User: Which surface of the target does this 87-residue minibinder cover? The target is a YlbF family regulator from Anaeromonas.

Target: MYNNVLDIARKLGKSIQNSEVFNDYLIKEELFYNDKEAVSLQKDIEDKNILQKKAIIDRDTEKINVIKCEIDKLNNKLLENTQYNDYTAAKDKVEKLMKNIDNILEYFTGISGGSGCDNCSGKCGK

Starting binder: MSEYFERIEKAKTLAQLFKIAFEAREELSDEEFAELGEALLRANRDLRARDPNDPFNSAFMQLYLRLEIAEALRNNGKEEILEKFPQ

The two are predicted to dock like this:
Amino acid sequence: MYNNVLDIARKLGKSIQNSEVFNDYLIKEELFYNDKEAVSLQKDIEDKNILQKKAIIDRDTEKINVIKCEIDKLNNKLLENTQYNDYTAAKDKVEKLMKNIDNILEYFTGISGGSGCDNCSGKCGK
Amino acid sequence: MSEYFERIEKAKTLAQLFKIAFEAREELSDEEFAELGEALLRANRDLRARDPNDPFNSAFMQLYLRLEIAEALRNNGKEEILEKFPQ
Repeated sequence: MYNNVLDIARKLGKSIQNSEVFNDYLIKEELFYNDKEAVSLQKDIEDKNILQKKAIIDRDTEKINVIKCEIDKLNNKLLENTQYNDYTAAKDKVEKLMKNIDNILEYFTGISGGSGCDNCSGKCGK
Repeated sequence: MSEYFERIEKAKTLAQLFKIAFEAREELSDEEFAELGEALLRANRDLRARDPNDPFNSAFMQLYLRLEIAEALRNNGKEEILEKFPQ
């Protein structure tokens, strides 16, 4: 419908797709998910989070604390993993780029990302 | 083609899905890419829900993916698929 505007949006998308920041993130994400130790640690943390949610529902304070300590130890191991560190650094750069682009669009249109109220800013007074 | 359907199904992150979509968009005809349209939209919806803080969940990246899929779907008479996955 808005051919010229959508053509410009496609050019922006293509520029992001070809950017070093975007492609570095894709590479680092692949390396992280191919690191069996890192993936295993992430899965173990996920499993422990599920158990902790159950312990919270059950109001089992001692179990909550034990699981938290286990999660902290797993997170410390994950923070020492090279692929994880590279991945999180690259992710942060892409997050900043995407947020800046979204903010520019909101600024010039006056439209908070439409469903932007379903984003962080939509939690006014929360 | 069946390779792309399998890769879409196995995608664990939005980054993996977007990589698949970008490769498919460049390698496949418009008609062939349109055949992936529903699978891409479904996987995108599911992966967005799984990690709401993924950088590819940004408003612009989601618009960009949808624009590319929608173009192919409309050109090939599959517009109704877009209605199953509202923005």

Advisor: It covers a helical face. A nonpolar patch includes the target's Ala9, Leu12, Gly13, Ile16, Phe22, Met98 and Ile101, bordered by its polar Arg10, Lys14, Gln17, Glu29 and Asp102. The binder meets it with its second and fourth helices and nearby loops. All structures and binding effects here are computed estimates that only experiments could confirm.

User: Is the L67Y variant going to bind the target worse?

Advisor: Yes, it is predicted to bind worse. Leu67, in the binder's fourth helix, rests against the target's Leu6. Tyrosine keeps that contact and reaches Arg10, but the binder's Arg25 now lies near that same positive residue, and its Lys19 loses a salt bridge to the target's Glu30. These may outweigh the added contacts.

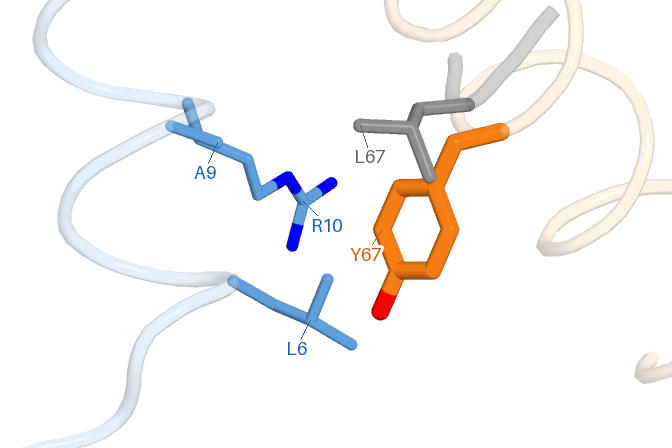
L67Y beside the target's Leu6, Ala9 and Arg10, with the old side chain gray, the new one orange and target residues blue. In every panel, a dashed line is a polar contact in that particular model; a bond that most other predictions lack is treated as absent in the text.

User: Would F22Y/L63F be a gain or a loss for binding?

Advisor: A predicted gain, making this the current lead. In the binder's second helix, Tyr22 keeps the contact with the target's Gln17, trades the target's Phe22 for Lys14, and hydrogen-bonds to Asn18. A hydroxyl plausibly suits this polar rim. In the fourth helix, Phe63 grazes the target's Leu6 and Ala9, where leucine makes no steady contact. Either change could be responsible.

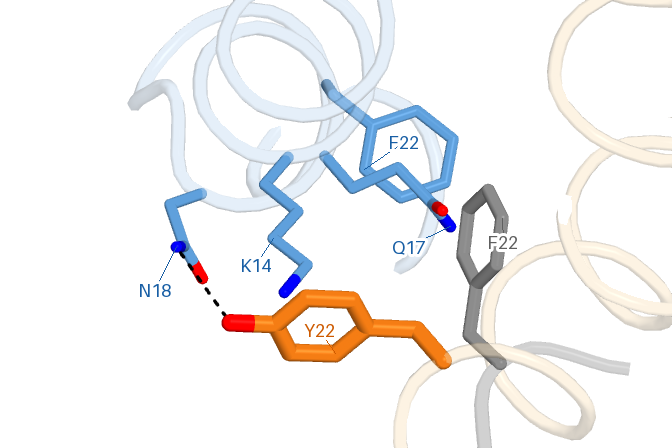
F22Y with the target's Lys14, Gln17, Asn18 and Phe22.

User: Does adding F56L retain, exceed or fall short of the current lead's binding?

Advisor: It exceeds it in the prediction, so the current lead now carries F22Y/F56L/L63F. Phe56, in a binder loop, touches the target's Phe22, Tyr25 and Val94, while leucine keeps only Phe22. The contacts don't explain the gain, though a smaller side chain may let the loop settle more easily.

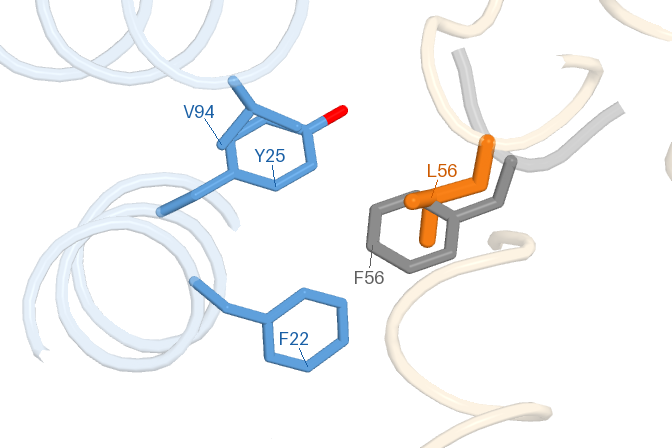
F56L with the target's Phe22, Tyr25 and Val94.

User: True or false: K19F/L67Y strengthens binding.

Advisor: False; predicted binding gets weaker. Phe19, in the binder's second helix, touches the target's Leu26 just as lysine does, and Tyr67 meets Leu6 and Arg10 as leucine now does. The binder's Arg25 again approaches the target's Arg10, suggesting repulsion linked to L67Y, although K19F may contribute.

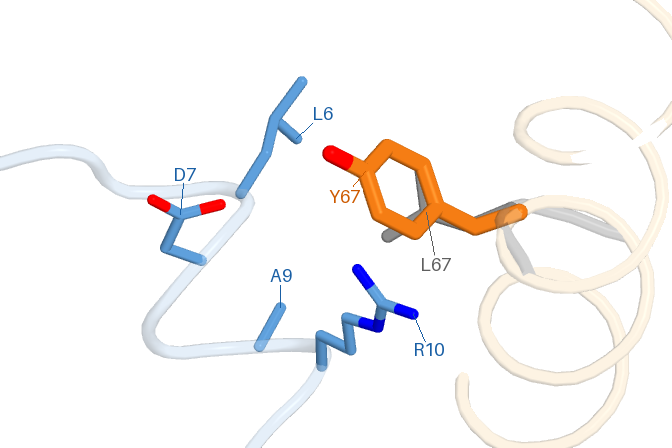
L67Y with the target's Leu6, Asp7, Ala9 and Arg10.

User: I'm deciding whether to order Y22Q/F63W. Does it bind better or worse than the current lead?

Advisor: Worse; modelled binding drops. Gln22 keeps the hydrogen bond to the target's Asn18 but loses the ring's contact with Lys14. Trp63 presses more fully against the target's Leu6 and Ala9, while the binder's Leu67 loses Leu6 and its Tyr64 loses a hydrogen bond to Gln17. The bulky indole may displace its neighbors, but the two effects aren't separated.

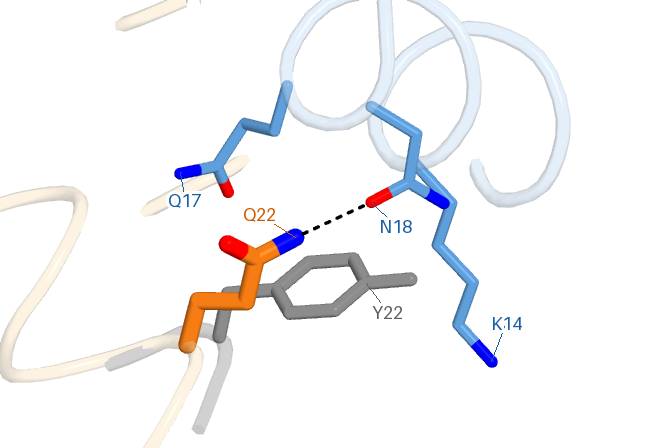
Y22Q with the target's Lys14, Gln17 and Asn18.

User: Is T13S going to bind worse?

Advisor: No, about equally by prediction, so the current lead stays. Thr13, in a binder loop, hydrogen-bonds to the target's Glu29 and leans against it. Serine keeps the bond, suggesting that threonine's methyl group adds little.

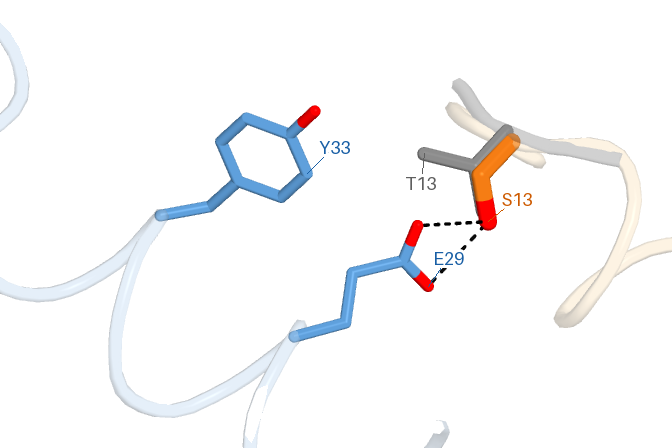
T13S with the target's Glu29 and Tyr33.

User: Would T13S/L56M be a gain or a loss?

Advisor: Neither, as computed. Ser13 again holds the bond to the target's Glu29. The longer, flexible Met56 keeps leucine's contact with the target's Phe22 and extends to Met98, without a clear benefit.

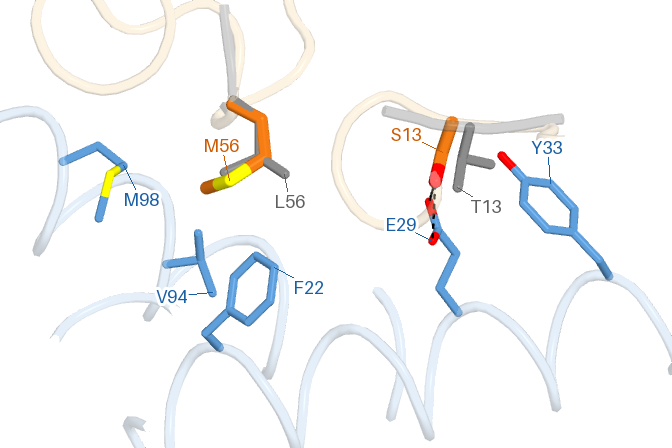
L56M and T13S with the target's Phe22, Glu29, Tyr33, Val94 and Met98.

User: Does F18Y/D54N retain, exceed or fall short of the current lead's binding?

Advisor: It is expected to retain it. In the binder's loop, Asn54 removes a negative charge near the target's Glu29 and hydrogen-bonds to Tyr25. In the second helix, Tyr18 shifts to the target's Phe22, giving up phenylalanine's contact and backbone hydrogen bond with Gln17. The binder's Tyr64 loses its bond to Gln17 too, so gains and losses may cancel.

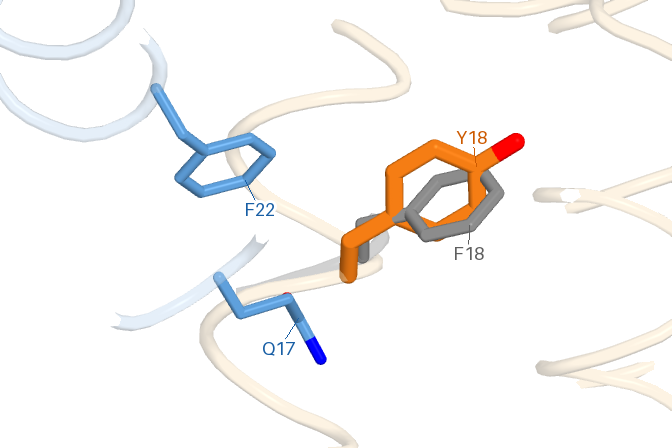
F18Y with the target's Gln17 and Phe22.

User: True or false: L56Y/F60L strengthens binding.

Advisor: False; predicted binding is far weaker. Phe60, in the binder's fourth helix, nestles among the target's Ala9, Leu12, Gly13, Ile16, Ile101 and Leu105, with a backbone hydrogen bond to Asp102. Leucine reaches only Met98 and Ile101 and loses that bond. Tyr56 adds contact with the target's Tyr25. An underfilled pocket is the likely cause, though the return of a ring at 56 could also cost something.

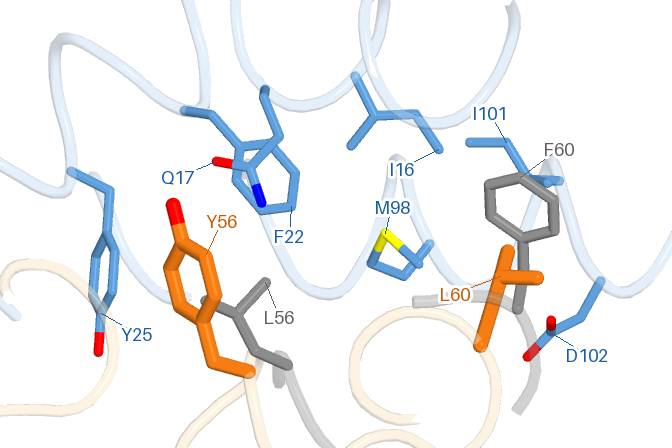
F60L and L56Y with the target's Ile16, Gln17, Phe22, Tyr25, Met98, Ile101 and Asp102.

User: If I order Y64V/E71D, should I expect better or worse binding?

Advisor: Worse, according to the prediction. Tyr64, in the binder's fourth helix, lies along the target's Arg10, Gly13, Lys14 and Gln17, hydrogen-bonding to the last. Valine only brushes Ala9, Arg10 and Gly13, and the binder's Phe60 loses touch with Ile101 and Leu105. Asp71 preserves glutamate's salt bridge to the target's Arg10, so the missing ring is the likelier cause.

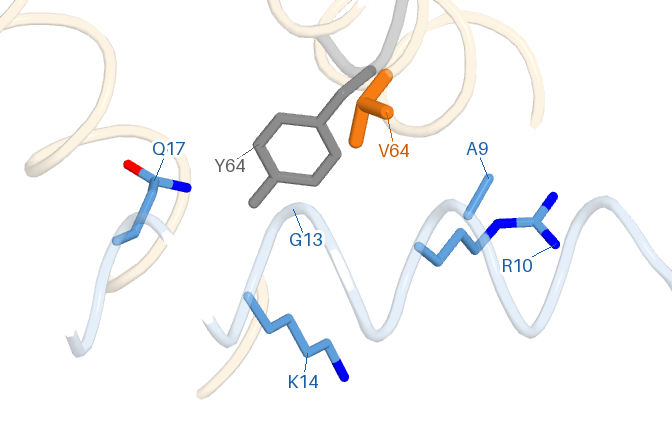
Y64V with the target's Ala9, Arg10, Gly13, Lys14 and Gln17.

User: Is K12R going to bind worse?

Advisor: No, predicted binding is about equal. This binder loop position makes no steady contact with the target as lysine or arginine, and its charge stays the same.

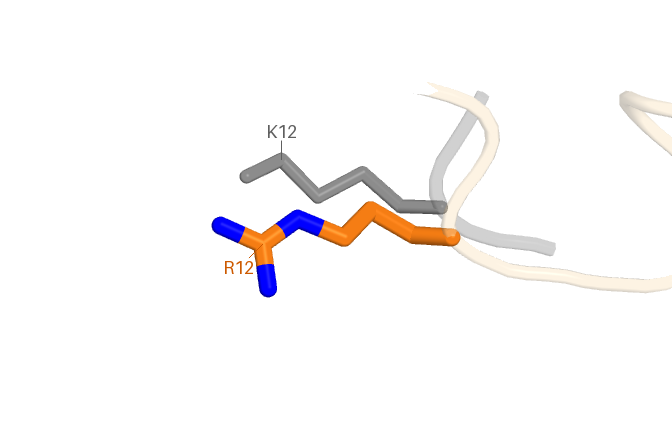
K12R, with no target residue close enough to be drawn.

User: Would E26D/P55Q be a gain or a loss?

Advisor: A computed loss. Shortening Glu26, in the binder's second helix, removes its light contact with the target's Lys14. Gln55 keeps proline's contacts with the target's Tyr25, Lys91, Val94 and Glu95 and adds a hydrogen bond to Tyr25, while the binder's Phe18 loosens from Gln17. The contacts don't settle the cause, but proline's rigidity may help shape this loop.

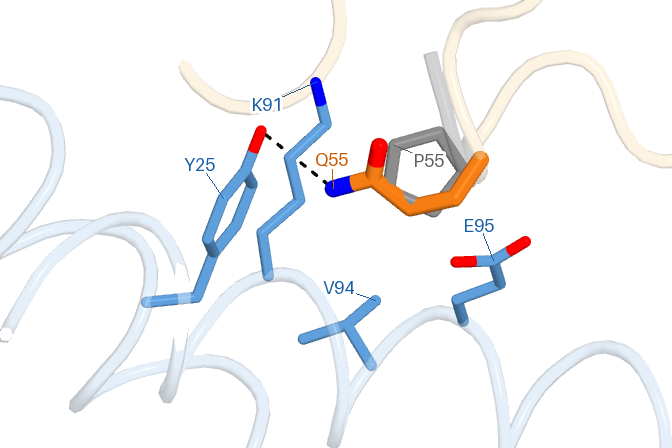
P55Q with the target's Tyr25, Lys91, Val94 and Glu95.

User: Does A59P retain, exceed or fall short of the current lead's binding?

Advisor: It retains it, as modelled. Ala59, at the start of the binder's fourth helix, makes a backbone hydrogen bond to the target's Asp102. Proline has no amide hydrogen to donate and loses the bond. It often fits a helix's first turn, though, and neighboring Phe60 keeps its own bond to Asp102, which may explain the tolerance.

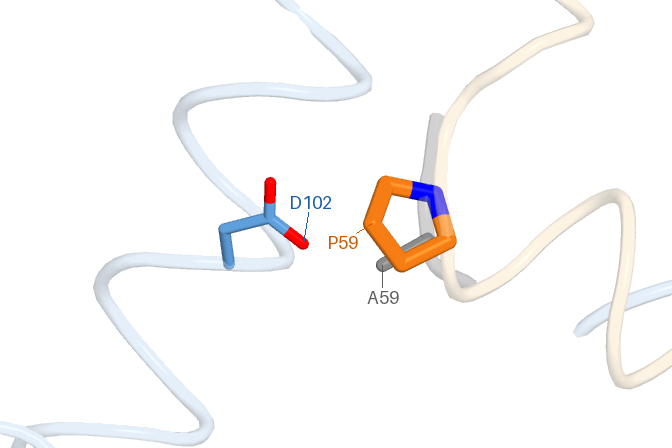
A59P with the target's Asp102.

User: True or false: L56M alone strengthens binding.

Advisor: False; predicted binding is essentially unchanged. Methionine again adds the target's Met98 to leucine's contact with Phe22, and the binder's Ala15 also reaches that phenylalanine. Either aliphatic side chain seems to serve here.

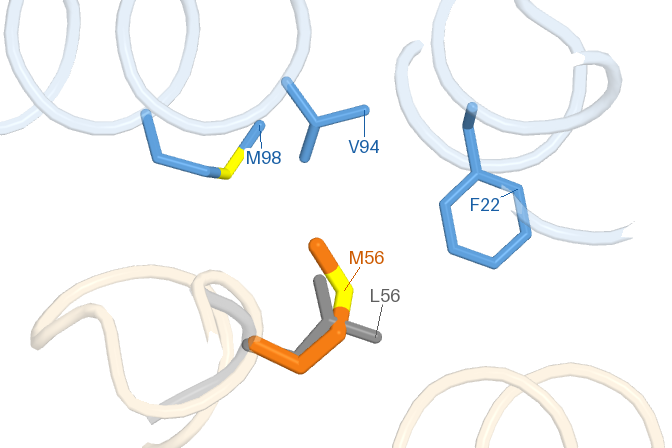
L56M with the target's Phe22, Val94 and Met98.

User: I'm considering ordering Y64L. Does it bind better or worse than the current lead?

Advisor: Worse; expected binding drops. Leucine touches only the target's Ala9, abandoning tyrosine's stretch from Arg10 to Gln17, and the binder's Phe18 also loses Gln17. Being nonpolar is apparently not enough. The target's Gly13 has no side chain, leaving a shallow surface that a flat ring probably covers better.

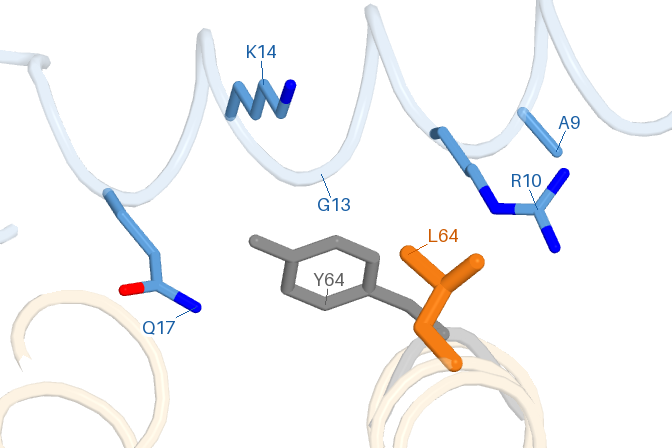
Y64L with the target's Ala9, Arg10, Gly13, Lys14 and Gln17.

User: Is E26Q/F60L going to bind worse?

Advisor: Yes, far worse in the prediction. Gln26 gives up only a faint contact with the target's Lys14, but Leu60 keeps just Ile101 from phenylalanine's pocket and loses the backbone bond to Asp102. Both designs containing F60L fall sharply, which points to that change, although it never appears alone.

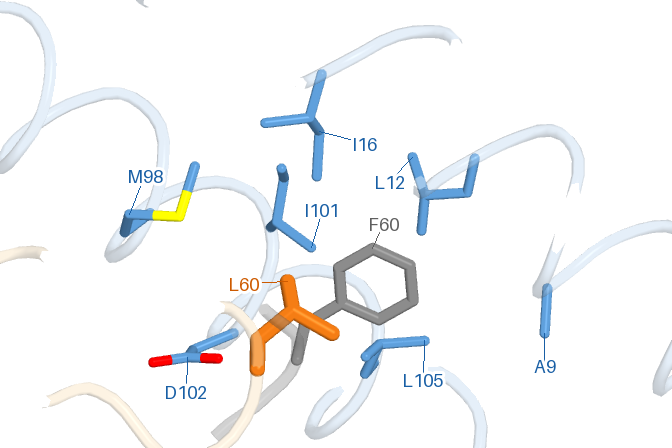
F60L with the target's Ala9, Leu12, Ile16, Met98, Ile101, Asp102 and Leu105.

User: Would Y64E be a gain or a loss?

Advisor: A large predicted loss. Glutamate touches only the target's Gly13 and forms no salt bridge with nearby Arg10 or Lys14, while the binder's Phe18 again loses Gln17. Like valine and leucine, it lacks the ring, and an unpaired charge at the interface may add a further cost.

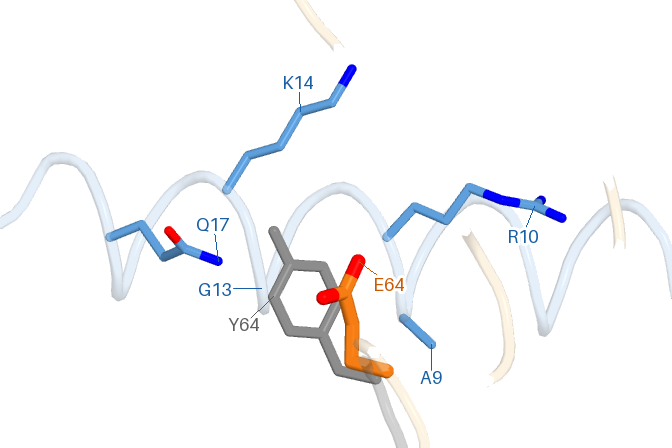
Y64E with the target's Ala9, Arg10, Gly13, Lys14 and Gln17.

User: Which design is best overall, and what does this target want from a binder?

Advisor: The best carries F22Y/F56L/L63F. It is predicted to bind far better than the starting binder, with a confidently modelled interface.

Final binder: MSEYFERIEKAKTLAQLFKIAYEAREELSDEEFAELGEALLRANRDLRARDPNDPLNSAFMQFYLRLEIAEALRNNGKEEILEKFPQ

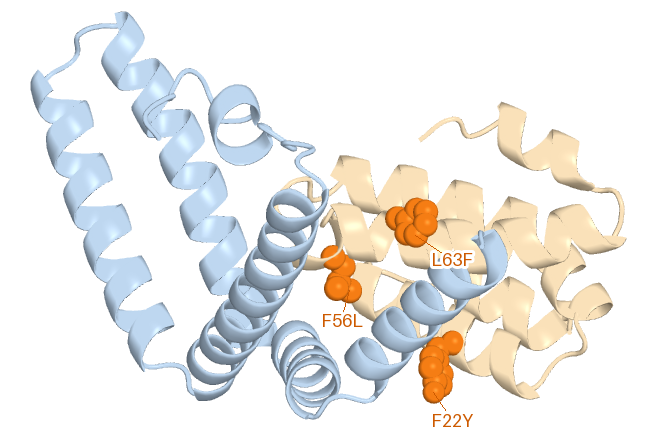
The final complex, with the target pale blue, the binder pale orange and side chains that differ from the start as orange spheres.

The predictions favor two aromatic anchors on the binder's fourth helix: Phe60 in the target's nonpolar pocket, and Tyr64 lying over Gly13 and bonding to Gln17. They also favor the binder's Tyr22, at the polar rim by the target's Asn18, together with its Phe63 near Leu6 and Ala9. In the binder's loop, leucine or methionine at 56 is preferred to phenylalanine, and Pro55 seems worth keeping.

At the edges, the best design pairs its Glu68 and Glu71 with the target's Arg10, and a small hydroxyl side chain at binder position 13 serves the target's Glu29. Binder positions 12 and 59 tolerate the changes tried. The predictions argue against tyrosine at 67, the Gln22/Trp63 combination and, most strongly, shrinking Phe60 or replacing Tyr64, especially with an acidic side chain.